Engineer: The target is 2-C-methyl-D-erythritol 2,4-cyclodiphosphate synthase from a Gammaproteobacteria bacterium.

Target sequence: MTSDLRIGFGVDYHQIQKGNSMILGGIEIDCGYSIIAHSDGDIILHSVCDALLGAASMGDLGTVFTEDESTKNISSSVLLNQVLNLISKGSYQIVNLDITYVGEVPRISKHREKILSNLSKLMNLNEELLSIKSTTTDKLGAIGNREGIACYCSALIQKK

Starting nanobody, numbered sequentially: QVQLVESGGGLVQPGGSLRLSCAASRSISSYVMMGWYRQAPGKERESVASHFKNGKKEYADSVKGRFTISRDNAKNTVYLQMNSLKPEDTAVYYCTTYKFYTNEESWGQGTQVTVSS

A model of the two together, with the target as the first chain:
Amino acid sequence: MTSDLRIGFGVDYHQIQKGNSMILGGIEIDCGYSIIAHSDGDIILHSVCDALLGAASMGDLGTVFTEDESTKNISSSVLLNQVLNLISKGSYQIVNLDITYVGEVPRISKHREKILSNLSKLMNLNEELLSIKSTTTDKLGAIGNREGIACYCSALIQKK
Amino acid sequence: QVQLVESGGGLVQPGGSLRLSCAASRSISSYVMMGWYRQAPGKERESVASHFKNGKKEYADSVKGRFTISRDNAKNTVYLQMNSLKPEDTAVYYCTTYKFYTNEESWGQGTQVTVSS
């Protein structure tokens, strides 16, 4: 049972700028800032994707695209669905996820339930197996100065 | 869209070998996964071997050590070398591809492998 456990770790960073909203965990949050990215910039979903791919020894998001498929046209929710399909093709199932958002904005605690509910639906995974936490850098560095945000994800998966 | 044509199946005695080929109508370098599944009568289709873009190979426990998946990008072909065949390997073997960006899964028509004494 537990002999086939694998851990993955995903990390994503983006610059932010003044704007209207961010998409985080598939949820649009009106926060007066926007993410500077080619895609929707959803660092929560991107870090989840990379954690899962890493746990399965399938590389990261950059590895699974061809160069001409490296695209700005795919939403992060669709991207997560395709990562889940790929994980399933490797005969893995998800055990749990632990997510840490680092940023001065937005206040993730106000949106935690909505984000967890959306992740549960996207991943077909019981909410009790998902955790999202947040912290600031205590005003240190670029993140503390509202110039960037980060997200980290640990994933545990198991071979079926 | 992409067409997959399997070949190399047939009747073989236990302990024998076969080499299956899967020819693709398009370049195979763009697929995140190419693989072989099989389906025995009255059973669900099951994964046999997978070759991922990053070079990782996965095998079902029942074939590990006996089967080898490989690819030839120049010929747009994926192979399954099947050694030490057992009656339990009798099935229709299907080639499959998965393209990550489009979430597209393609399947061949299958080739029959029969292992009988």

Analyst: Every structure and binding outcome here is computed, not measured.

Engineer: What does p.Val32Ala + p.Glu58Gln do? In the binder's CDR1, Val32 touches target Val64 and Leu86, while Glu58 in CDR2 hydrogen-bonds to target Tyr92 and forms a salt bridge with Lys159.

Analyst: The modelled interface improves, so this becomes the working design. Ala32 keeps the contact with target Leu86, and Gln58 settles against target Gly90, hydrogen-bonding to its backbone. The salt bridge seems dispensable, though neither substitution can take the credit alone.

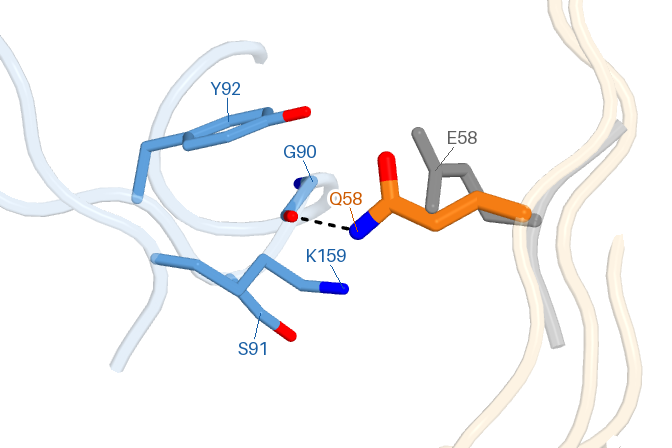
The p.Glu58Gln site near target Gly90, Tyr92 and Lys159, with the old side chain gray, the new one orange and target residues blue. The close-ups each come from a single predicted structure, whose polar contacts are dashed; the description keeps to bonds found in a majority of the models.

Engineer: And p.Thr102Ile, in CDR3? The threonine only grazes target Gln82.

Analyst: It is predicted to destabilize the complex greatly, and is dropped. Isoleucine makes just as little contact, but binder Phe100 loses its backbone hydrogen bond to target Gln82, and Tyr101 shifts from target Lys72 to Thr71. The substitution may disturb the loop's shape.

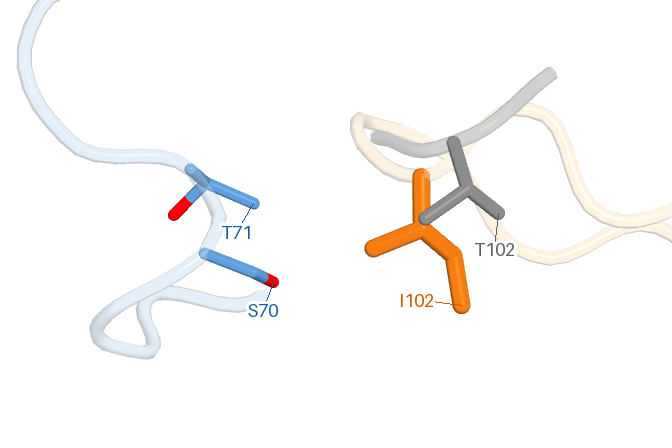
The p.Thr102Ile site with target Ser70 and Thr71.

Engineer: Binder Lys53 in CDR2 hydrogen-bonds to the backbone of target Thr63 and Phe65. What about p.Lys53Thr?

Analyst: The predicted effect is strongly negative, and lysine stays. No reliable binding arrangement emerges, so there are no new contacts to inspect. A short polar side chain may be unable to replace what lysine supplies here.

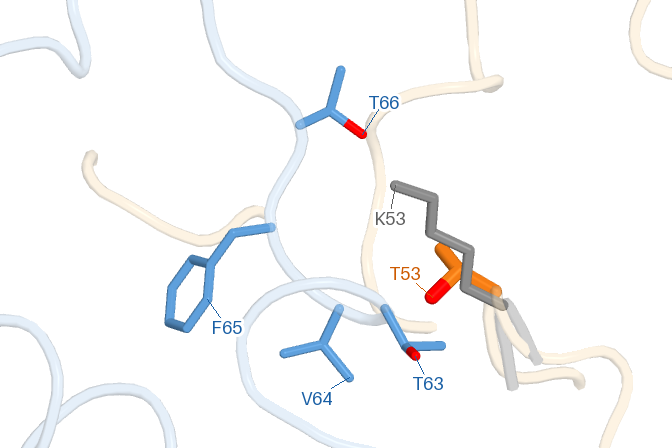
The p.Lys53Thr site with target Thr63, Val64, Phe65 and Thr66.

Engineer: Next door, binder Phe52 rests against target Met58 and Leu86. How does p.Phe52Trp fare?

Analyst: The modelled interface deteriorates sharply, with the nanobody's placement left uncertain. Tryptophan's larger ring system probably cannot fit the hydrophobic space that accommodates phenylalanine, which the working design retains.

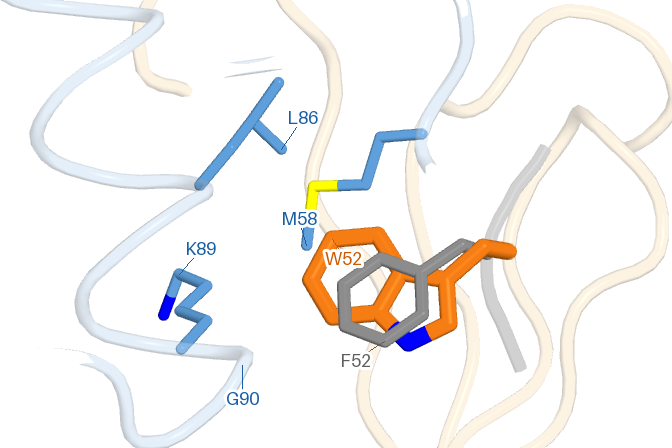
The p.Phe52Trp site with target Met58, Leu86, Lys89 and Gly90.

Engineer: Take p.Lys56Val + p.Phe100Gln. Binder Lys56 touches target Ser57 and hydrogen-bonds to Tyr92 and the Ala56 backbone, close to the positive Arg6. Binder Phe100 lies among target Val64, Phe65, Leu79, Gln82 and Val83.

Analyst: Together they are predicted to destabilize the complex severely, and neither is kept. No dependable bound structure results. Putting a polar amide into a greasy patch is a plausible cause, but so is losing the lysine's hydrogen bonds.

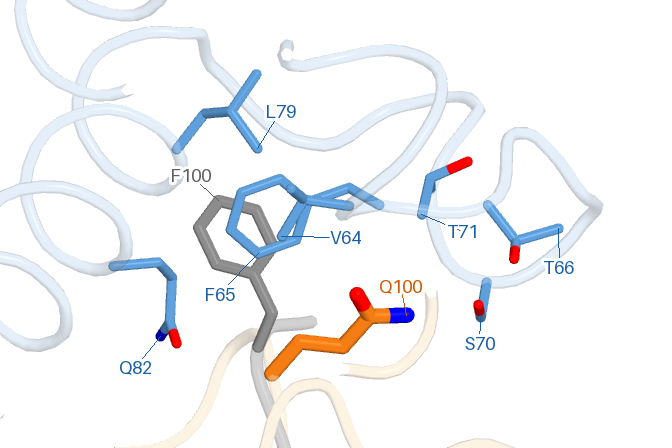
The p.Phe100Gln site with target Val64, Phe65, Leu79 and Gln82.

Engineer: What happens with p.Tyr98Asp? This CDR3 tyrosine lies along target Asn85, Leu86 and Lys89 and hydrogen-bonds to the Gln82 backbone.

Analyst: The predicted effect is very negative, so tyrosine remains. The binder finds no convincing position. Aspartate could in principle pair with target Lys89, but it likely covers too little of that helix and puts a charge beside Leu86.

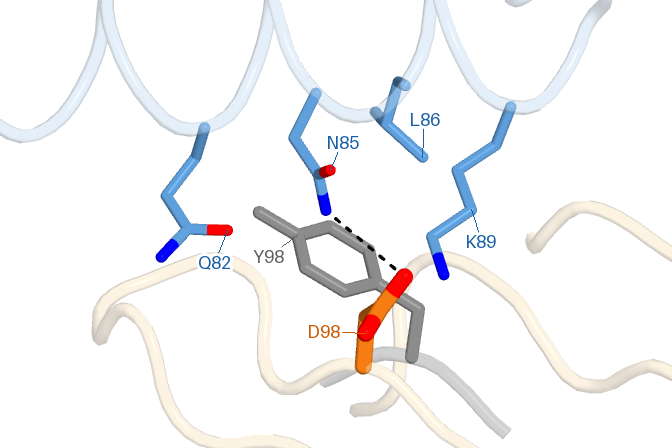
The p.Tyr98Asp site with target Gln82, Asn85, Leu86 and Lys89.

Engineer: Then p.Tyr101Gly? The binder's ring touches target Phe65, Glu69, Lys72 and Ile74, and its backbone hydrogen-bonds to Gln82.

Analyst: This is predicted to stabilize the complex and joins the working design. The ring contacts vanish, as does binder Lys99's salt bridge to target Glu69, but the backbone bond survives. Binder Phe100 now reaches target Leu61, and binder Asn103 gains a backbone bond to target Gln82. Glycine's small size and flexibility may let CDR3 seat itself better.

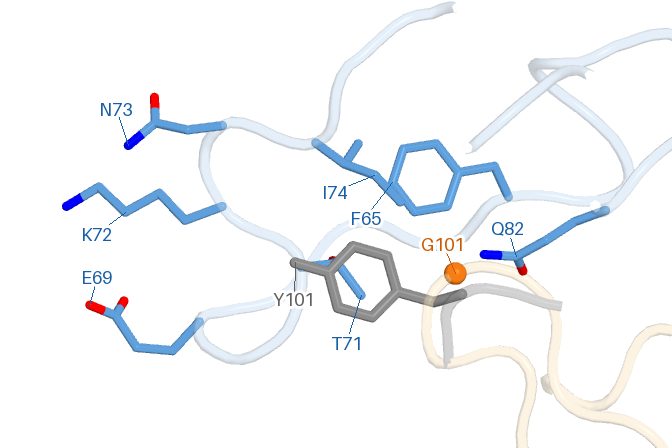
The p.Tyr101Gly site with target Phe65, Glu69, Lys72, Ile74 and Gln82.

Engineer: How about p.Lys53Val + p.Tyr98Phe? Binder Lys53 now leans on target Thr63 and hydrogen-bonds to its backbone and to Thr66. Binder Tyr98 bonds to target Gln82 and touches Leu86 and Lys89.

Analyst: The predicted effect is about neutral, and the working design stands. Val53 nestles against target Thr63 and Val64, while Phe98 retains Leu86 and Lys89. Both give up their hydrogen bonds, suggesting that nonpolar contact can suffice. That might explain why valine is tolerated where threonine is not, although the surrounding sequence also differs.

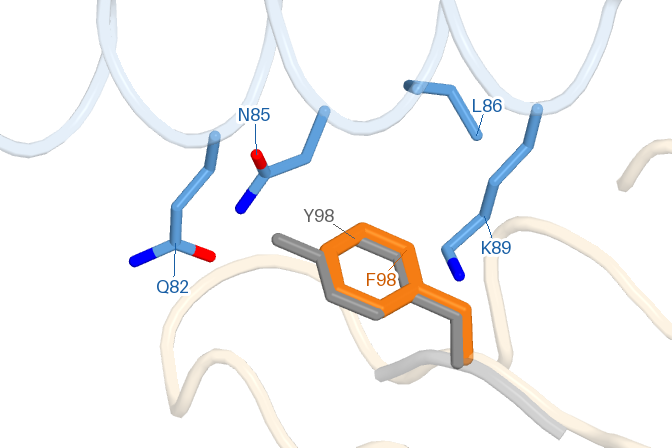
The p.Tyr98Phe site with target Gln82, Asn85, Leu86 and Lys89.

Engineer: And p.Tyr98Thr, replacing that same tyrosine against target Gln82, Leu86 and Lys89?

Analyst: Here the modelled interface deteriorates drastically, and the substitution is discarded. There is no trustworthy placement for the binder. Threonine offers a hydroxyl, but presumably lacks the ring's reach and broad surface.

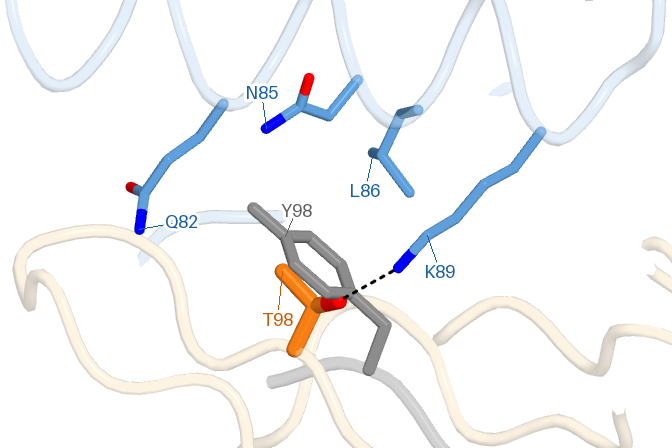
The p.Tyr98Thr site with target Gln82, Asn85, Leu86 and Lys89.

Engineer: Binder Phe100 currently contacts target Leu61, Val64, Phe65, Leu79, Gln82, Val83 and Leu86. What does p.Phe100Ile bring?

Analyst: The predicted effect is positive, and the working design takes it on. Ile100 touches target Val64, Phe65, Gln82 and Leu86, letting the others go. A smaller footprint doesn't itself explain the gain, but a compact, branched hydrophobe may fit with less strain.

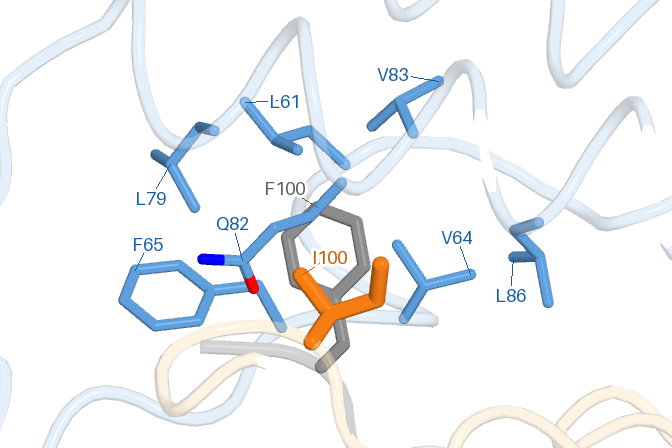
The p.Phe100Ile site with target Leu61, Val64, Phe65, Leu79, Gln82, Val83 and Leu86.

Engineer: Consider p.Gln58Thr + p.Gly101Leu. Binder Gln58 sits against target Gly90 and bonds to its backbone, while binder Gly101 offers only its backbone bond to target Gln82.

Analyst: The pair is predicted to destabilize the complex and is set aside. Leu101 keeps that bond and adds target Phe65, Glu69 and Ile74, but Thr58 merely brushes the target, and binder Lys53 loses target Thr63. Either the shorter residue at 58 or the bulk at 101 could be shifting the binder.

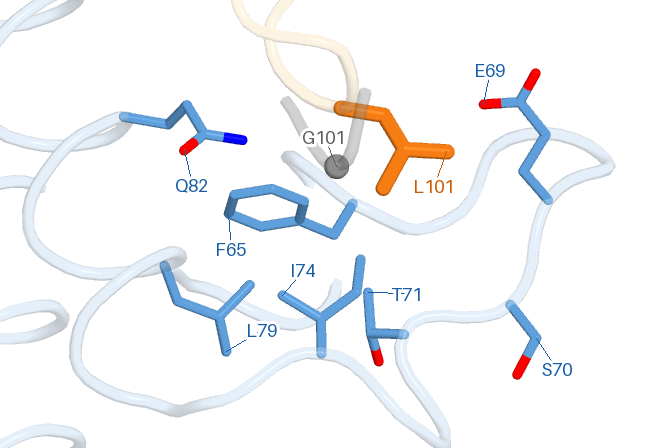
The p.Gly101Leu site with target Phe65, Glu69, Ile74 and Gln82.

Engineer: What of p.Tyr98Ser? The binder's tyrosine now hydrogen-bonds to target Asn85 and the Gln82 backbone, and lies along Asn85, Leu86 and Lys89.

Analyst: A steep deterioration of the modelled interface rules it out. As with aspartate and threonine, no credible complex emerges, which again suggests that a small polar residue cannot stand in for the ring.

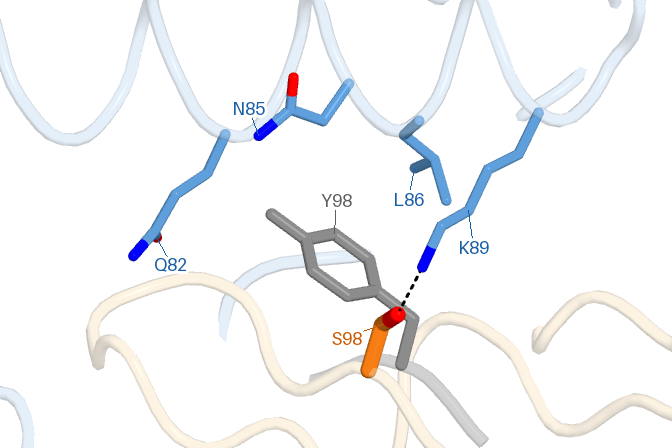
The p.Tyr98Ser site with target Gln82, Asn85, Leu86 and Lys89.

Engineer: And p.Tyr98Phe + p.Glu105Gln? Binder Tyr98 has those same contacts, and Glu105 in CDR3 forms a salt bridge with target Lys89.

Analyst: The predicted effect is heavily negative, so both original residues stay. Phe98 keeps the packing without the hydrogen bonds, and Gln105 makes only a hydrogen bond to target Lys89. Since Phe98 is tolerated in the earlier pairing, the lost charge is the likelier cause, though this round doesn't isolate it.

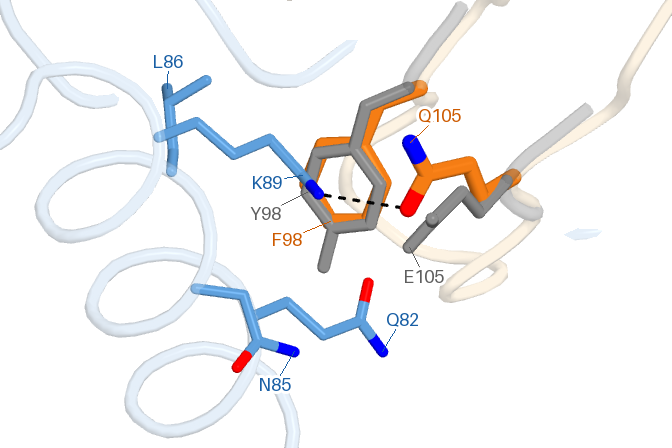
The p.Tyr98Phe + p.Glu105Gln sites with target Gln82, Asn85, Leu86 and Lys89.

Engineer: What about p.Lys56Thr + p.Gly101Phe? Binder Lys56 still touches target Ser57 and bonds to Ala56 and Tyr92 near Arg6, and binder Gly101 bonds to target Gln82.

Analyst: They are predicted to destabilize the complex greatly and are not carried forward. Thr56 bonds to the target's Ser57 backbone instead. Phe101 reaches target Phe65 and Ile74 but loses the Gln82 bond, and binder Lys53 and Gln58 lose backbone partners too. Those losses may outweigh any relief from repulsion by target Arg6, with either substitution possibly responsible.

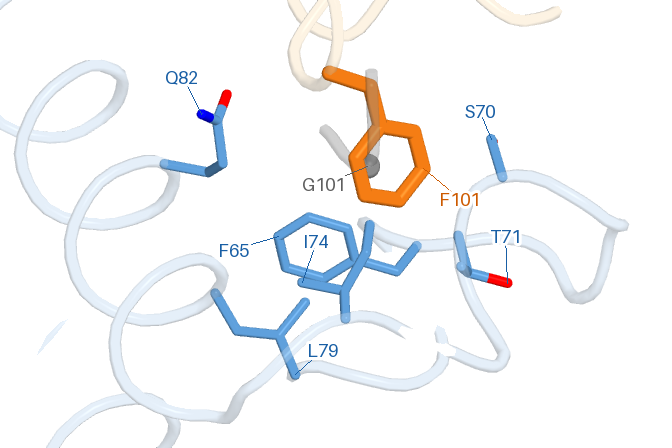
The p.Gly101Phe site with target Phe65, Ile74 and Gln82.

Engineer: How does p.Ile100Leu + p.Asn103Asp compare? Binder Ile100 touches target Val64, Phe65, Gln82 and Leu86. Binder Asn103 rests on target Gln82, bonds to it through the backbone, and also hydrogen-bonds to Asn85.

Analyst: The modelled interface deteriorates, leaving the working design as it is. Leu100 trades target Leu86 for Leu79 and Val83, while Asp103 holds target Gln82 but loses Asn85. The altered hydrophobic shape or the loss of asparagine's hydrogen-bond donor could account for it.

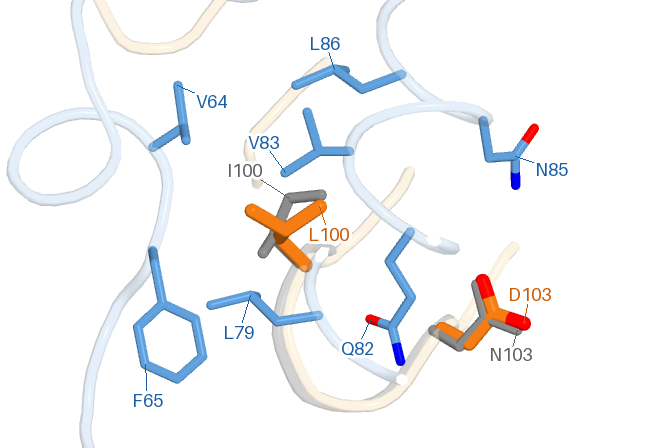
The p.Ile100Leu + p.Asn103Asp sites with target Val64, Phe65, Leu79, Gln82, Val83, Asn85 and Leu86.

Engineer: And p.Ile100Asp by itself, where the isoleucine meets target Val64, Phe65, Gln82 and Leu86?

Analyst: It is predicted to destabilize the complex severely, so isoleucine stays. The binding arrangement becomes unreliable, probably because a carboxylate is costly to bury among nonpolar side chains.

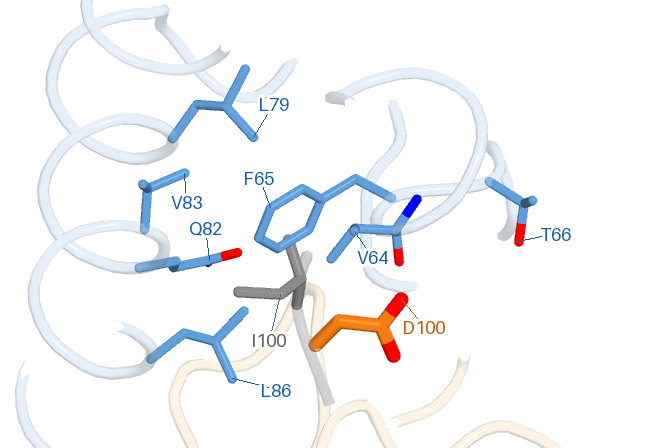
The p.Ile100Asp site with target Val64, Phe65, Gln82 and Leu86.

Engineer: Which design comes out best overall?

Analyst: The one carrying p.Val32Ala + p.Glu58Gln + p.Phe100Ile + p.Tyr101Gly. Its modelled interface is confidently placed and greatly improved over the start.

Its sequence: QVQLVESGGGLVQPGGSLRLSCAASRSISSYAMMGWYRQAPGKERESVASHFKNGKKQYADSVKGRFTISRDNAKNTVYLQMNSLKPEDTAVYYCTTYKIGTNEESWGQGTQVTVSS

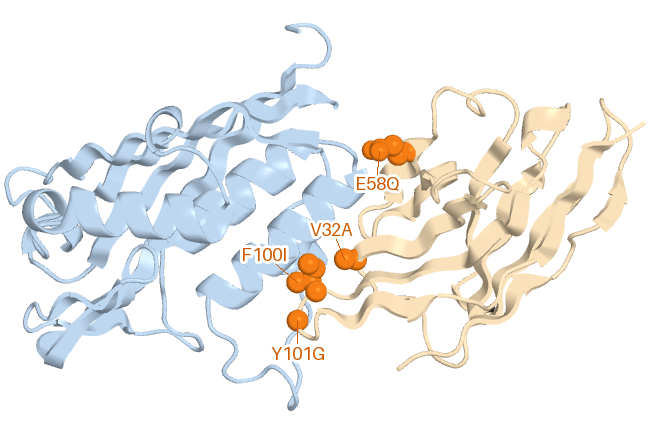
The whole final complex, with the target pale blue, the binder pale orange and side chains that differ from the start as orange spheres.

Engineer: So what does this target want from a binder?

Analyst: The predictions favor well-fitted nonpolar contact around target Met58, Val64, Phe65 and Leu86. On the binder, that means phenylalanine at 52, a hydrophobe at 100, with isoleucine the best tried, and an aromatic ring at 98 along the helix bearing target Leu86 and Lys89. Glycine is favored at binder position 101, keeping a backbone bond to target Gln82 without bulk, and threonine is preferred to isoleucine at 102.

Around that core, binder Lys53 suits target Thr63 and Thr66, though valine may serve. Paired substitutions give weaker support for binder Ala32, Lys56, Gln58 and Asn103, and for Glu105 opposite target Lys89.

The predictions disfavor small polar residues at binder position 98, charge or probably any polar group at 100, tryptophan at 52 and threonine at 53. Extra contacts alone are a poor guide, since the modelled interface improves at both 100 and 101 when an aromatic ring gives way to something smaller.